# Substitutions in an antibody Fv against a HicA family toxin

The target is a type II toxin-antitoxin system HicA family toxin from Halobacteria.

Target sequence: MADPLRADAGELTAEEILTALHDGRRVIVKTEMLGSKHEITLRHDGGVYYCDTPTTLHKHESTEEMRQCIQNQGYAAD

Starting Fv, numbered sequentially along each chain: VH: QVQLVQSGAEVKKPGASVKVSCKAFGYTFLGSLIHWVRQAPGQGLEWVGWILINNGDQRYAQKFQGRVTMTRDTSISTAYMELSRLRSDDTAVYYCARANVFVVGRFISWGQGTMVTVSS VL: DIQMTQSPSSVSASVGDRVTIACQASQYIDDSLNWYQQRPGKAPQLLIYKASSLHSGVPSRFSGSGSGTDFTLTINSLQPEDFATYYCQQYYSEPLTFGGGTKLEIK

In silico complex, binder last:
């Protein structure tokens, strides 16, 4: 599989993230919560978008649902 | 583009309360949190606390616990800080600052500040 | 609480000089340190995050280094617009705390 694209939360635009996902890359969103570092994996597989957090798996079935999620959750730059 | 606009200066007497507003423009308010930071005249910066915009959860510095309340109204993209039982050493400029919920300690945008003067 | 100690409290320098500002944490904070610039009468602005990463739009003459407890902000080739007060800030634990500030005066 293609190398993942890694960035801090808020560094990439939603379109940069979606472009990477459509190119078959995972997007690793790095988070930092008061000295604790974590990662969220965004991926597109078999027509479904996934957000793999440390505690839950979320899925979206359309590009527009995923764009709204990326923006509303704080994964992307505004 | 991104802008935090705060309410105007306030003059209060000791014992009163003040409520400062911070209206957000140009970004997704729900995906952020708002810090409040104050600066007494000629002094450095002091963290007051934060509020998570999506659910309203708040955390305060211990010295303000019991006197500060942070709220938000997502329908108008506005955060509030209310400080009660004011005393003269609460005189300061109060700033709001936004952070990404996933990078909570990075204050990426600041309001212009609200001067609160507490005098007899 | 984690105390942040900045030195010097003020510095006078000429345009073109290299200026170094120090910040020391009272306990280990990894790289959980930001630097802010505050020009007179204005709100602070983020310069450096995660000890050494340049915030978007910040000139490359600014750099940060350090980890653990000892951190440095360096301004190479000082410009007139760099007249300001500089603050370090830790975000390793609550309460979030700032250094006392370093006022940079241009000769």
């Amino acid at each position: 599989m293609a190398d993942p694209l890694r960035a801090d939360a808020g560094e990439l635009t939603a379109e940069e993230i979606l472009t990477a996902l459509h190119d078959g890359r995972r997007v690793i969103v790095k988070t930092e919560m008061l000295g604790s570092k974590h990662e969220i994996t965004l991926r597109h597989d078999g027509g479904v978008y996934y957000c793999d957090t440390p505690t839950t798996l979320h899925k979206h079935e359309s590009t527009e649902e995923m764009r709204q999620c990326i923006q509303n959750q704080g994964y992307a730059a505004d | 583009q991104v802008q935090l606009v705060q309410s105007g200066a306030e003059v209060k007497k000791p014992g009163a309360s003040v409520k400062v507003s911070c209206k957000a423009f140009g970004y997704t308010f729900l995906g952020s949190l708002i810090h409040w930071v104050r600066q007494a005249p000629g002094q450095g910066l002091e963290w007051v606390g934060w509020i998570l915009i999506n659910n309203g959860d708040q955390r305060y510095a211990q010295k303000f616990q019991g006197r500060v309340t942070m709220t938000r109204d997502t329908s108008i993209s506005t955060a509030y800080m209310e400080l009660s039982r004011l005393r003269s050493d609460d005189t300061a400029v109060y700033y709001c600052a936004r952070a990404n919920v996933f990078v909570v300690g990075r204050f990426i945008s600041w309001g212009q500040g609200t001067m609160v003067t507490v005098s007899s | 609480d984690i105390q942040m100690t900045q030195s010097p409290s003020s510095v006078s320098a000429s345009v073109g000089d290299r200026v170094t500002i120090a910040c020391q944490a009272s306990q280990y904070i990894d790289d959980s340190l930001n630097w802010y610039q505050q020009r007179p009468g204005k709100a602070p602005q983020l310069l450096i995050y995660k000890a050494s990463s340049l915030h978007s739009g910040v000139p490359s003459r600014f750099s940060g280094s350090g980890s653990g407890t000892d951190f440095t902000l360096t301004i190479n080739s000082l410009q007139p617009e760099d007249f300001a007060t500089y603050y370090c800030q830790q975000y390793y634990s609550e309460p979030l705390t700032f250094g006392g500030g370093t006022k940079l005066e241009i000769k």

No experiment stands behind the structures or binding outcomes described here; all are computed predictions.

## CDR-H3 and its neighboring loops

Step 1 introduces VH V103N into CDR-H3, which greatly decreases predicted affinity. In the starting Fv, the valine only grazes target A9, K30 and E32. The variant cannot be placed reliably on the target, so its contacts are unknown. Asparagine may bring a polar amide into a sheltered spot that offers it no hydrogen-bond partner. The starting Fv remains the parent, the best design so far and the base for the next step.

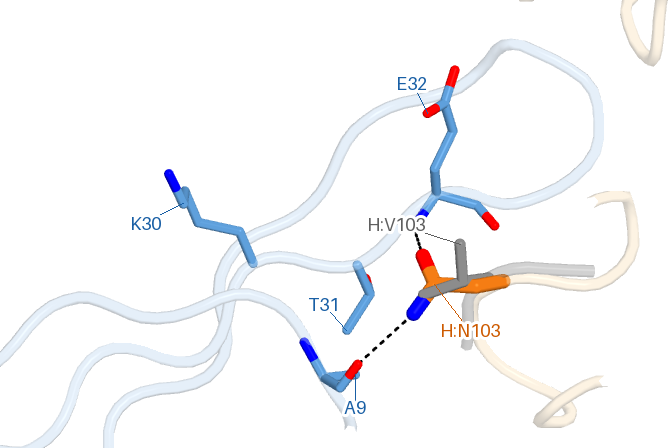
VH V103N beside target A9, K30, T31 and E32, with the old side chain gray, the new one orange and the target residues blue. Each close-up shows one of several predicted models, with close polar atoms joined by dashes; only those that persist from model to model count as bonds in the text.

In step 2, VH T28Y/N100V is a predicted loss for binding. The parent's VH T28, in CDR-H1, hydrogen-bonds to target D78, while VH N100, in CDR-H3, rests against target A9 and bonds to the backbone of G74. A valine side chain cannot form that bond, and tyrosine is much bulkier than threonine. Either could matter, but the modelled complex is too uncertain to tell.

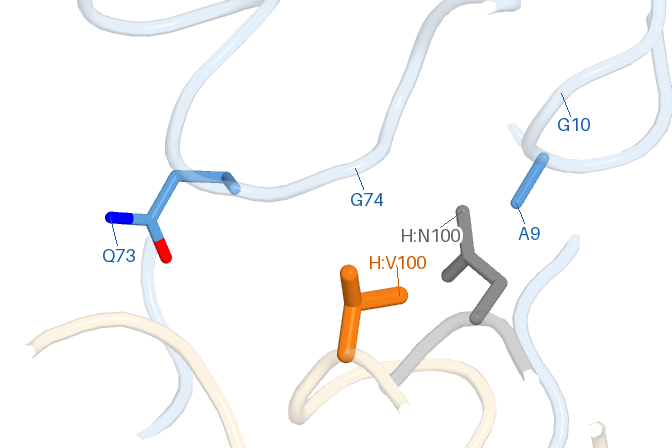
VH N100V with target A9, G10, Q73 and G74.

If VH V103W/VL D31N is introduced, as in step 3, binding is expected to weaken. Tryptophan puts a large ring where a small valine sits, and asparagine removes the CDR-L1 charge that pairs with target K37, although that charge also lies near acidic E32. With no trustworthy placement for the variant, crowding and a lost salt bridge remain conjectures.

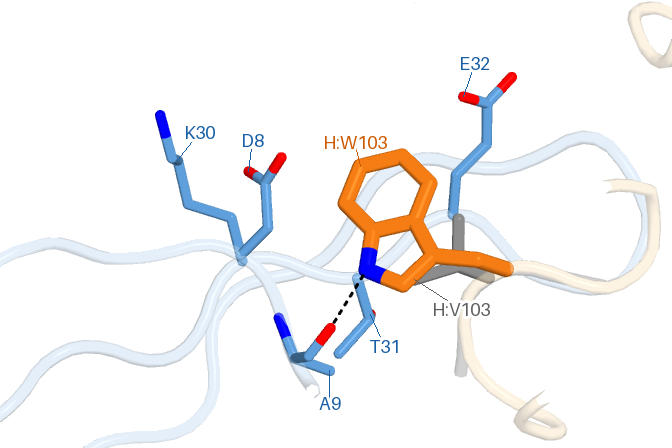
VH V103W with target D8, A9, K30, T31 and E32.

Introducing VH F102L in step 4 greatly increases predicted affinity. The CDR-H3 phenylalanine sits among target A9, T31, I40, G74 and Y75, its backbone hydrogen-bonded to that of the strand residue E32. Leucine keeps all of this except the contact with I40.

Elsewhere, VH N100 settles against target G74, VL Y92 gains a backbone hydrogen bond with target G35, and VL L96 meets target L34. The smaller, still hydrophobic side chain probably lets both chains seat more closely. This variant becomes the parent.

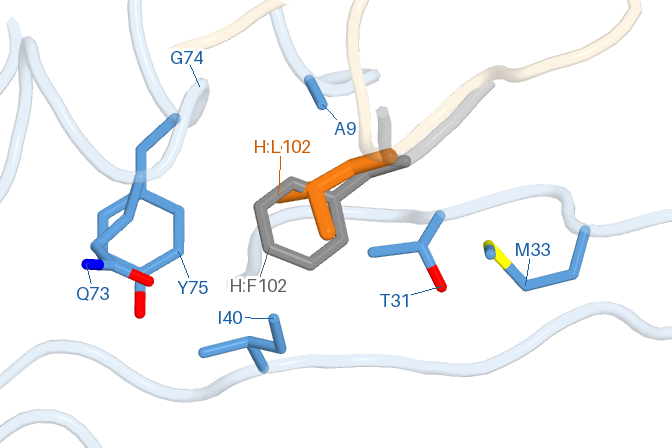
VH F102L among target A9, T31, M33, I40, Q73, G74 and Y75.

## The VL loops and the VH contacts near the target helix

In step 5, VH L30Q/VL L96F is a loss for modelled binding. VH L30, in CDR-H1, brushes N72 of the target helix, whereas glutamine finds no lasting partner. In CDR-L3, phenylalanine preserves the contact of VL L96 with target L34, but VH V104 loses its own contact there. The larger ring may crowd this shared site, though its effect cannot be separated from the glutamine's.

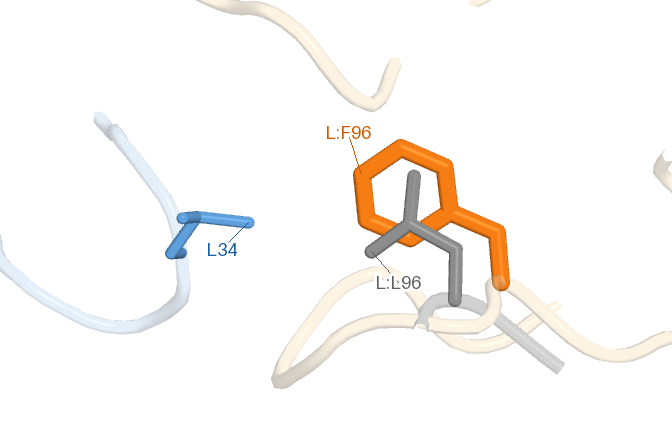
VL L96F beside target L34.

If VH T28N is introduced, in step 6, predicted binding stays about the same. In this parent the threonine lies against target Q71 and bonds through its backbone to D78. Asparagine instead hydrogen-bonds to target N72 and the backbone of Q71. One set of polar contacts appears to replace another of similar worth, and the parent is kept.

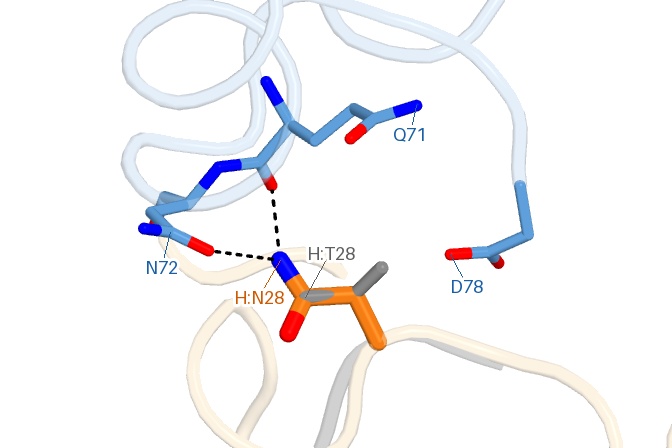
VH T28N with target Q71, N72 and D78.

Introducing VL Y91K in step 7 leaves predicted affinity essentially unchanged. The CDR-L3 tyrosine leans on target E32 and hydrogen-bonds to it. Lysine also lies along E32, forming a salt bridge and a bond to its backbone. The cost of stripping water from the charges and ordering a flexible side chain may cancel the attraction. Tyrosine stays.

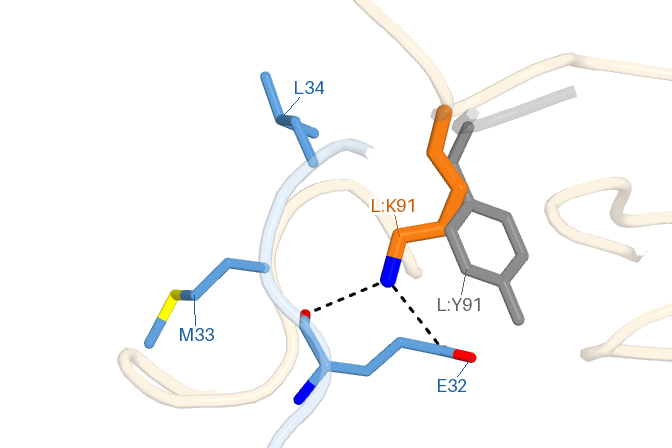
VL Y91K with target E32, M33 and L34.

In step 8, VL Y49H is computed to be roughly binding-neutral. This framework tyrosine hydrogen-bonds to target E11, while the shorter histidine loses that bond and only skims D8. The bond therefore seems to contribute little, perhaps because water can replace it. The substitution is not carried forward.

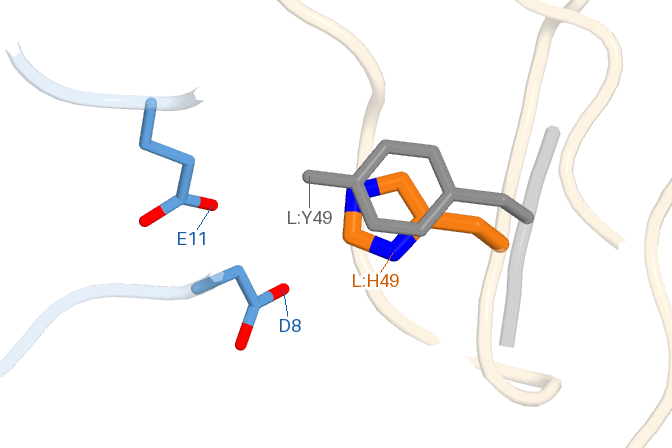
VL Y49H near target D8 and E11.

If VH N100Y/VL Y91N is introduced, in step 9, binding is predicted to weaken. Tyrosine at VH 100 lies over target A9 and G10 but gives up the bond to the G74 backbone. Asparagine at VL 91 makes only glancing contact with target E32, L34 and G35, and VL L96 parts from L34. New contacts, including a hydrogen bond from VL S32 to target E32, apparently do not compensate.

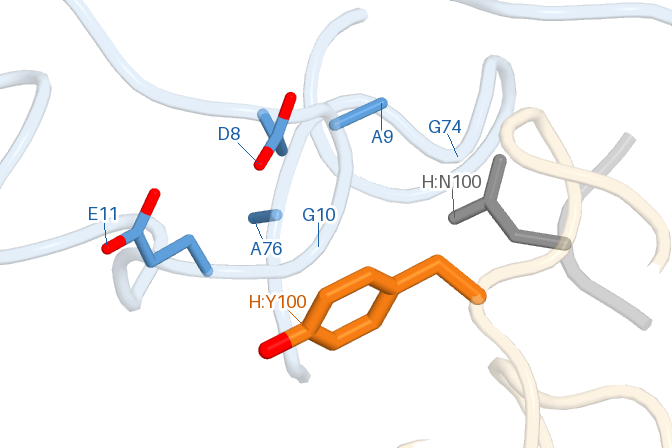
VH N100Y with target D8, A9, G10, E11, G74 and A76.

Introducing VL S32P/K50P in step 10 sharply decreases predicted affinity. VL position 32, in CDR-L1, hardly meets target E32 before or after, but proline at VL 50, in CDR-L2, removes a salt bridge to target D8. VL D30 also loses its bridge to target K37, and VL L96 its contact with target L34. Proline restricts the backbone and lacks an amide hydrogen, so these wider losses may reflect distorted loops.

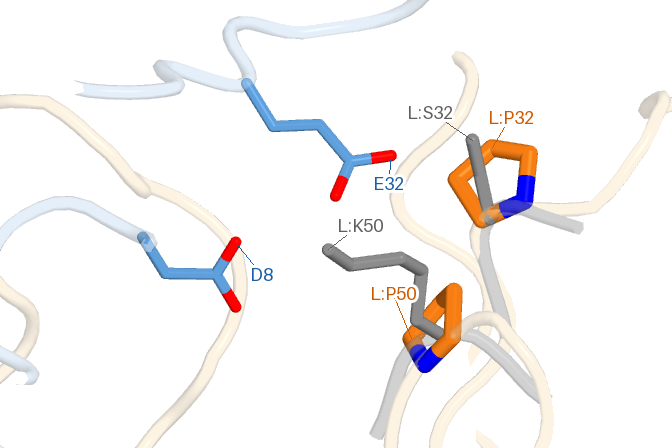
VL S32P/K50P with target D8 and E32.

In step 11, VH Y27K/W50I is a predicted loss for binding. The CDR-H1 tyrosine rests against target D78, whereas lysine lies against Q71 and bonds to D78 through its backbone. Neither residue at VH 50, in CDR-H2, touches the target consistently here. Although VH V2 and T28 gain contacts with target D78, VL Y92 loses its backbone bond to target G35 and VL L96 leaves target L34. The tryptophan might support neighboring CDR-L3, but this pair cannot establish that.

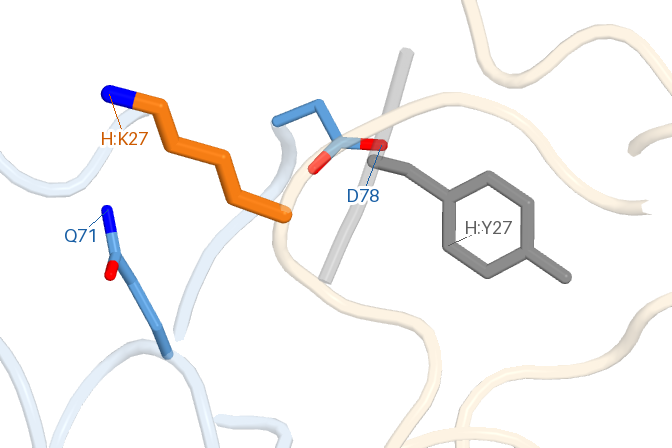
VH Y27K with target Q71 and D78, the old binder superimposed on the new pose.

If VH G31A/V101K is introduced, in step 12, binding is expected to improve. Alanine in CDR-H1 keeps the glycine's faint contacts with target Q71, N72 and G74. In CDR-H3, the valine scarcely reaches target M33, Q73 and G74, while lysine extends along Q73 and hydrogen-bonds to the backbone of N72. VH V2 also gains contact with target D78.

A long side chain ending in an amine suits the exposed carbonyls at a helix end. That makes lysine a plausible contributor, although alanine could also help by steadying its loop. Both substitutions pass into the new parent.

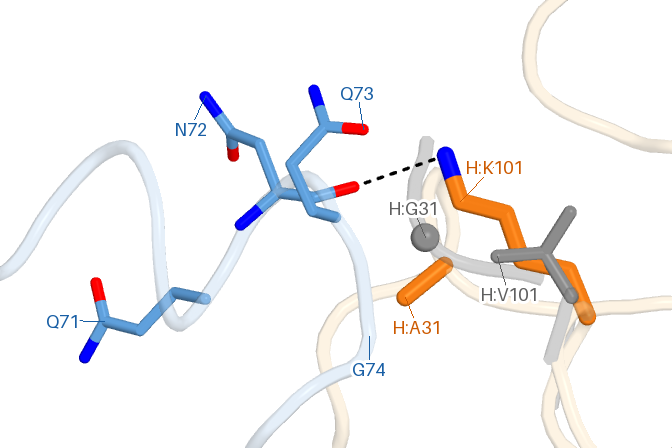
VH G31A/V101K with target Q71, N72, Q73 and G74.

## Charged positions and the rim of the interface

Introducing VH R98N/VL S93F in step 13 decreases predicted affinity. The arginine, at the base of CDR-H3, forms a salt bridge with target D78 that short, neutral asparagine cannot replace. In CDR-L3, phenylalanine loses even the serine's slight contact with target L34. VH V2 also leaves target D78, and VH R106 loses a bridge to target E32. Reduced charge pairing is a reasonable explanation, though neither substitution is tested alone.

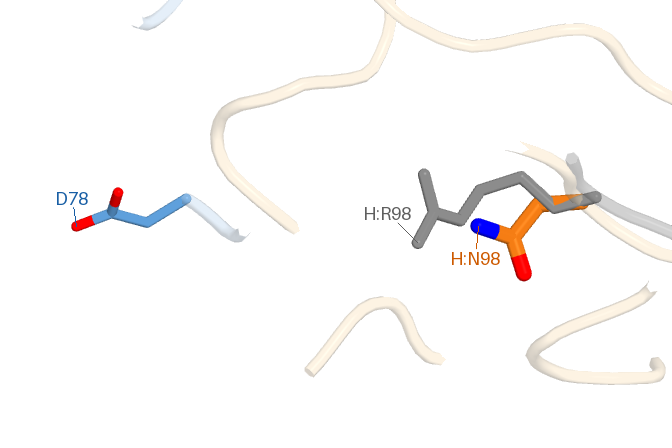
VH R98N beside target D78.

In step 14, VH T28N/VL E94A is a predicted gain for binding. VH position 28 exchanges its backbone bond to target D78 for a bond to the backbone of Q71, and VH V2 and R98 lose contact with D78 too. In CDR-L3, the glutamate lies against target L34, which alanine only grazes.

These contacts do not explain the gain. Removing an acid beside a hydrophobic residue on a generally acidic target may help, and VH T28N alone makes little difference in step 6. That comparison uses a different parent, however, so the credit stays with the pair, which is carried forward.

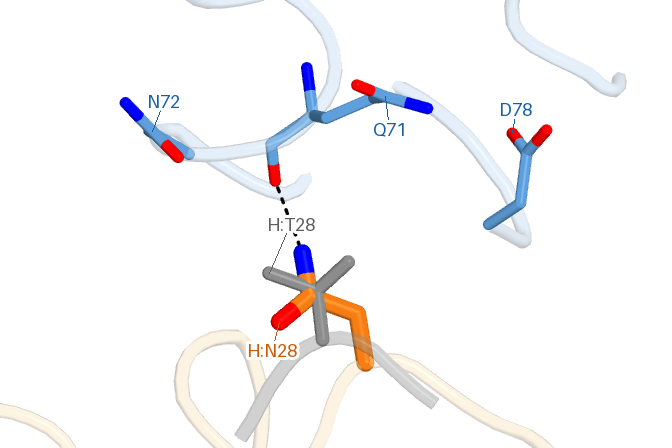
VH T28N shown with target Q71, N72 and D78.

If VL D31Y/Y92H is introduced, in step 15, modelled binding weakens. Tyrosine at VL 31 removes a negative charge near target E32, but replaces the salt bridge to K37 with simple packing. Histidine at VL 92 loses the tyrosine's close fit and backbone bond with target G35, keeping only light contact there and at L34. These losses seem to outweigh new contacts from VH N28 to target N72 and from VH N100 to target G74.

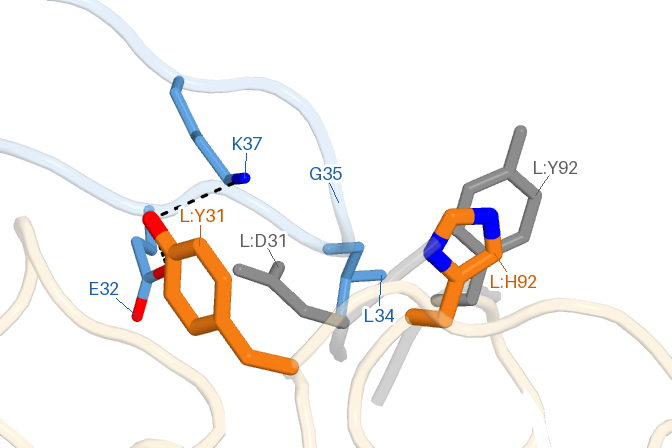
VL D31Y/Y92H with target E32, L34, G35 and K37.

Introducing VH R106K in step 16 decreases predicted affinity. This CDR-H3 arginine forms salt bridges with target D8 and E11, while lysine only brushes them. Because the charge is unchanged, geometry is the likely cause: the broad guanidinium group can span neighboring carboxylates more readily than lysine's amine. A new contact between VH N28 and target D78 does not make up the difference.

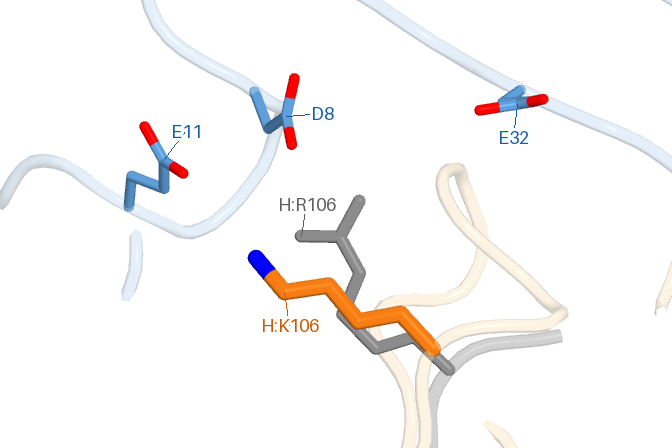
VH R106K with target D8, E11 and E32.

In step 17, VH N100L/R106S is a large predicted loss for binding. Leucine shifts to target G10, giving up the asparagine's contact with A9 and its bond to the G74 backbone. Serine has neither the reach nor the charge to bridge target D8 and E11. Among other rearrangements, VL Y49 loses its bond to target E11 and VL K50 its contact with target E32. Removing both polar anchors from CDR-H3 together may account for the size of the drop.

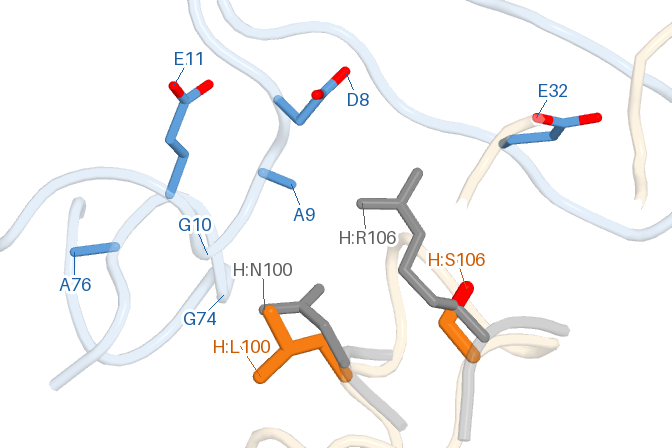
VH N100L/R106S with target D8, A9, G10, E11, E32, G74 and A76.

If VH G105S/VL S93N is introduced, in step 18, binding is expected to weaken. Neither residue at VH 105 keeps contact with the target, and asparagine at VL 93 loses only a faint touch on target L34. The effect looks indirect: adjacent VH V104 and VL Y92 lose their packing against target L34 and G35, even as other VH contacts form at target G74 and D78. Glycine may allow a CDR-H3 turn that serine strains, but the pair leaves this open. The parent is kept.

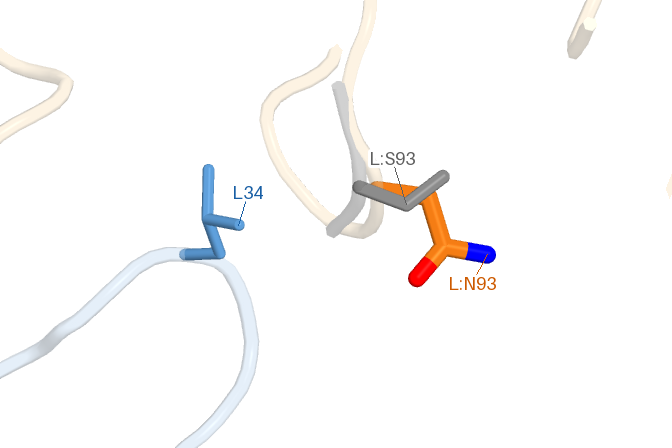
VL S93N beside target L34.

## The whole interface and what the target favors

The best design overall is the parent formed in step 14, carrying VH T28N/G31A/V101K/F102L and VL E94A. Its predicted binding is far better than that of the starting Fv, and its interface is modelled with confidence.

Final Fv: VH: QVQLVQSGAEVKKPGASVKVSCKAFGYNFLASLIHWVRQAPGQGLEWVGWILINNGDQRYAQKFQGRVTMTRDTSISTAYMELSRLRSDDTAVYYCARANKLVVGRFISWGQGTMVTVSS VL: DIQMTQSPSSVSASVGDRVTIACQASQYIDDSLNWYQQRPGKAPQLLIYKASSLHSGVPSRFSGSGSGTDFTLTINSLQPEDFATYYCQQYYSAPLTFGGGTKLEIK

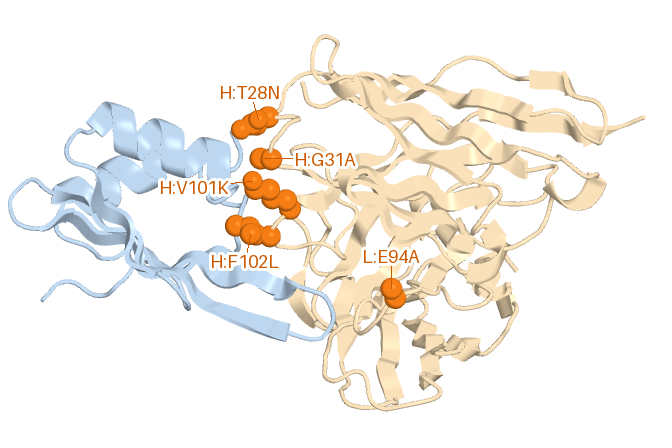
The whole final complex, with the target pale blue, the binder pale orange and the side chains that differ from the start as orange spheres.

The predictions favor an interface centered on CDR-H3, with the backbones of VH 102 and 104 bonded to the target strand at E32. The clearest preferences come from single substitutions: leucine over phenylalanine at VH 102, valine over asparagine at VH 103, and arginine over lysine at VH 106, facing target D8 and E11. Paired substitutions give more tentative support to side chains that hydrogen-bond to the target backbone in and just beyond the helix, namely VH N28, N100 and K101.

On VL, the favored design keeps acidic D30 and D31 opposite target K37, and basic K50 opposite target D8. VL Y92 and L96 hold the target's L34 and G35 loop, with a small neutral residue at VL 94. There is some latitude at VL 49 and 91, where histidine and lysine, respectively, change predicted binding little.

The predictions argue against adding bulk around target A9 and L34, placing prolines in the VL loops, and giving up the bonds to the target backbone at G35 and G74, though much of that evidence comes from pairs. They favor compact hydrophobic side chains at the center, surrounded by polar groups with the reach and shape to meet their partners.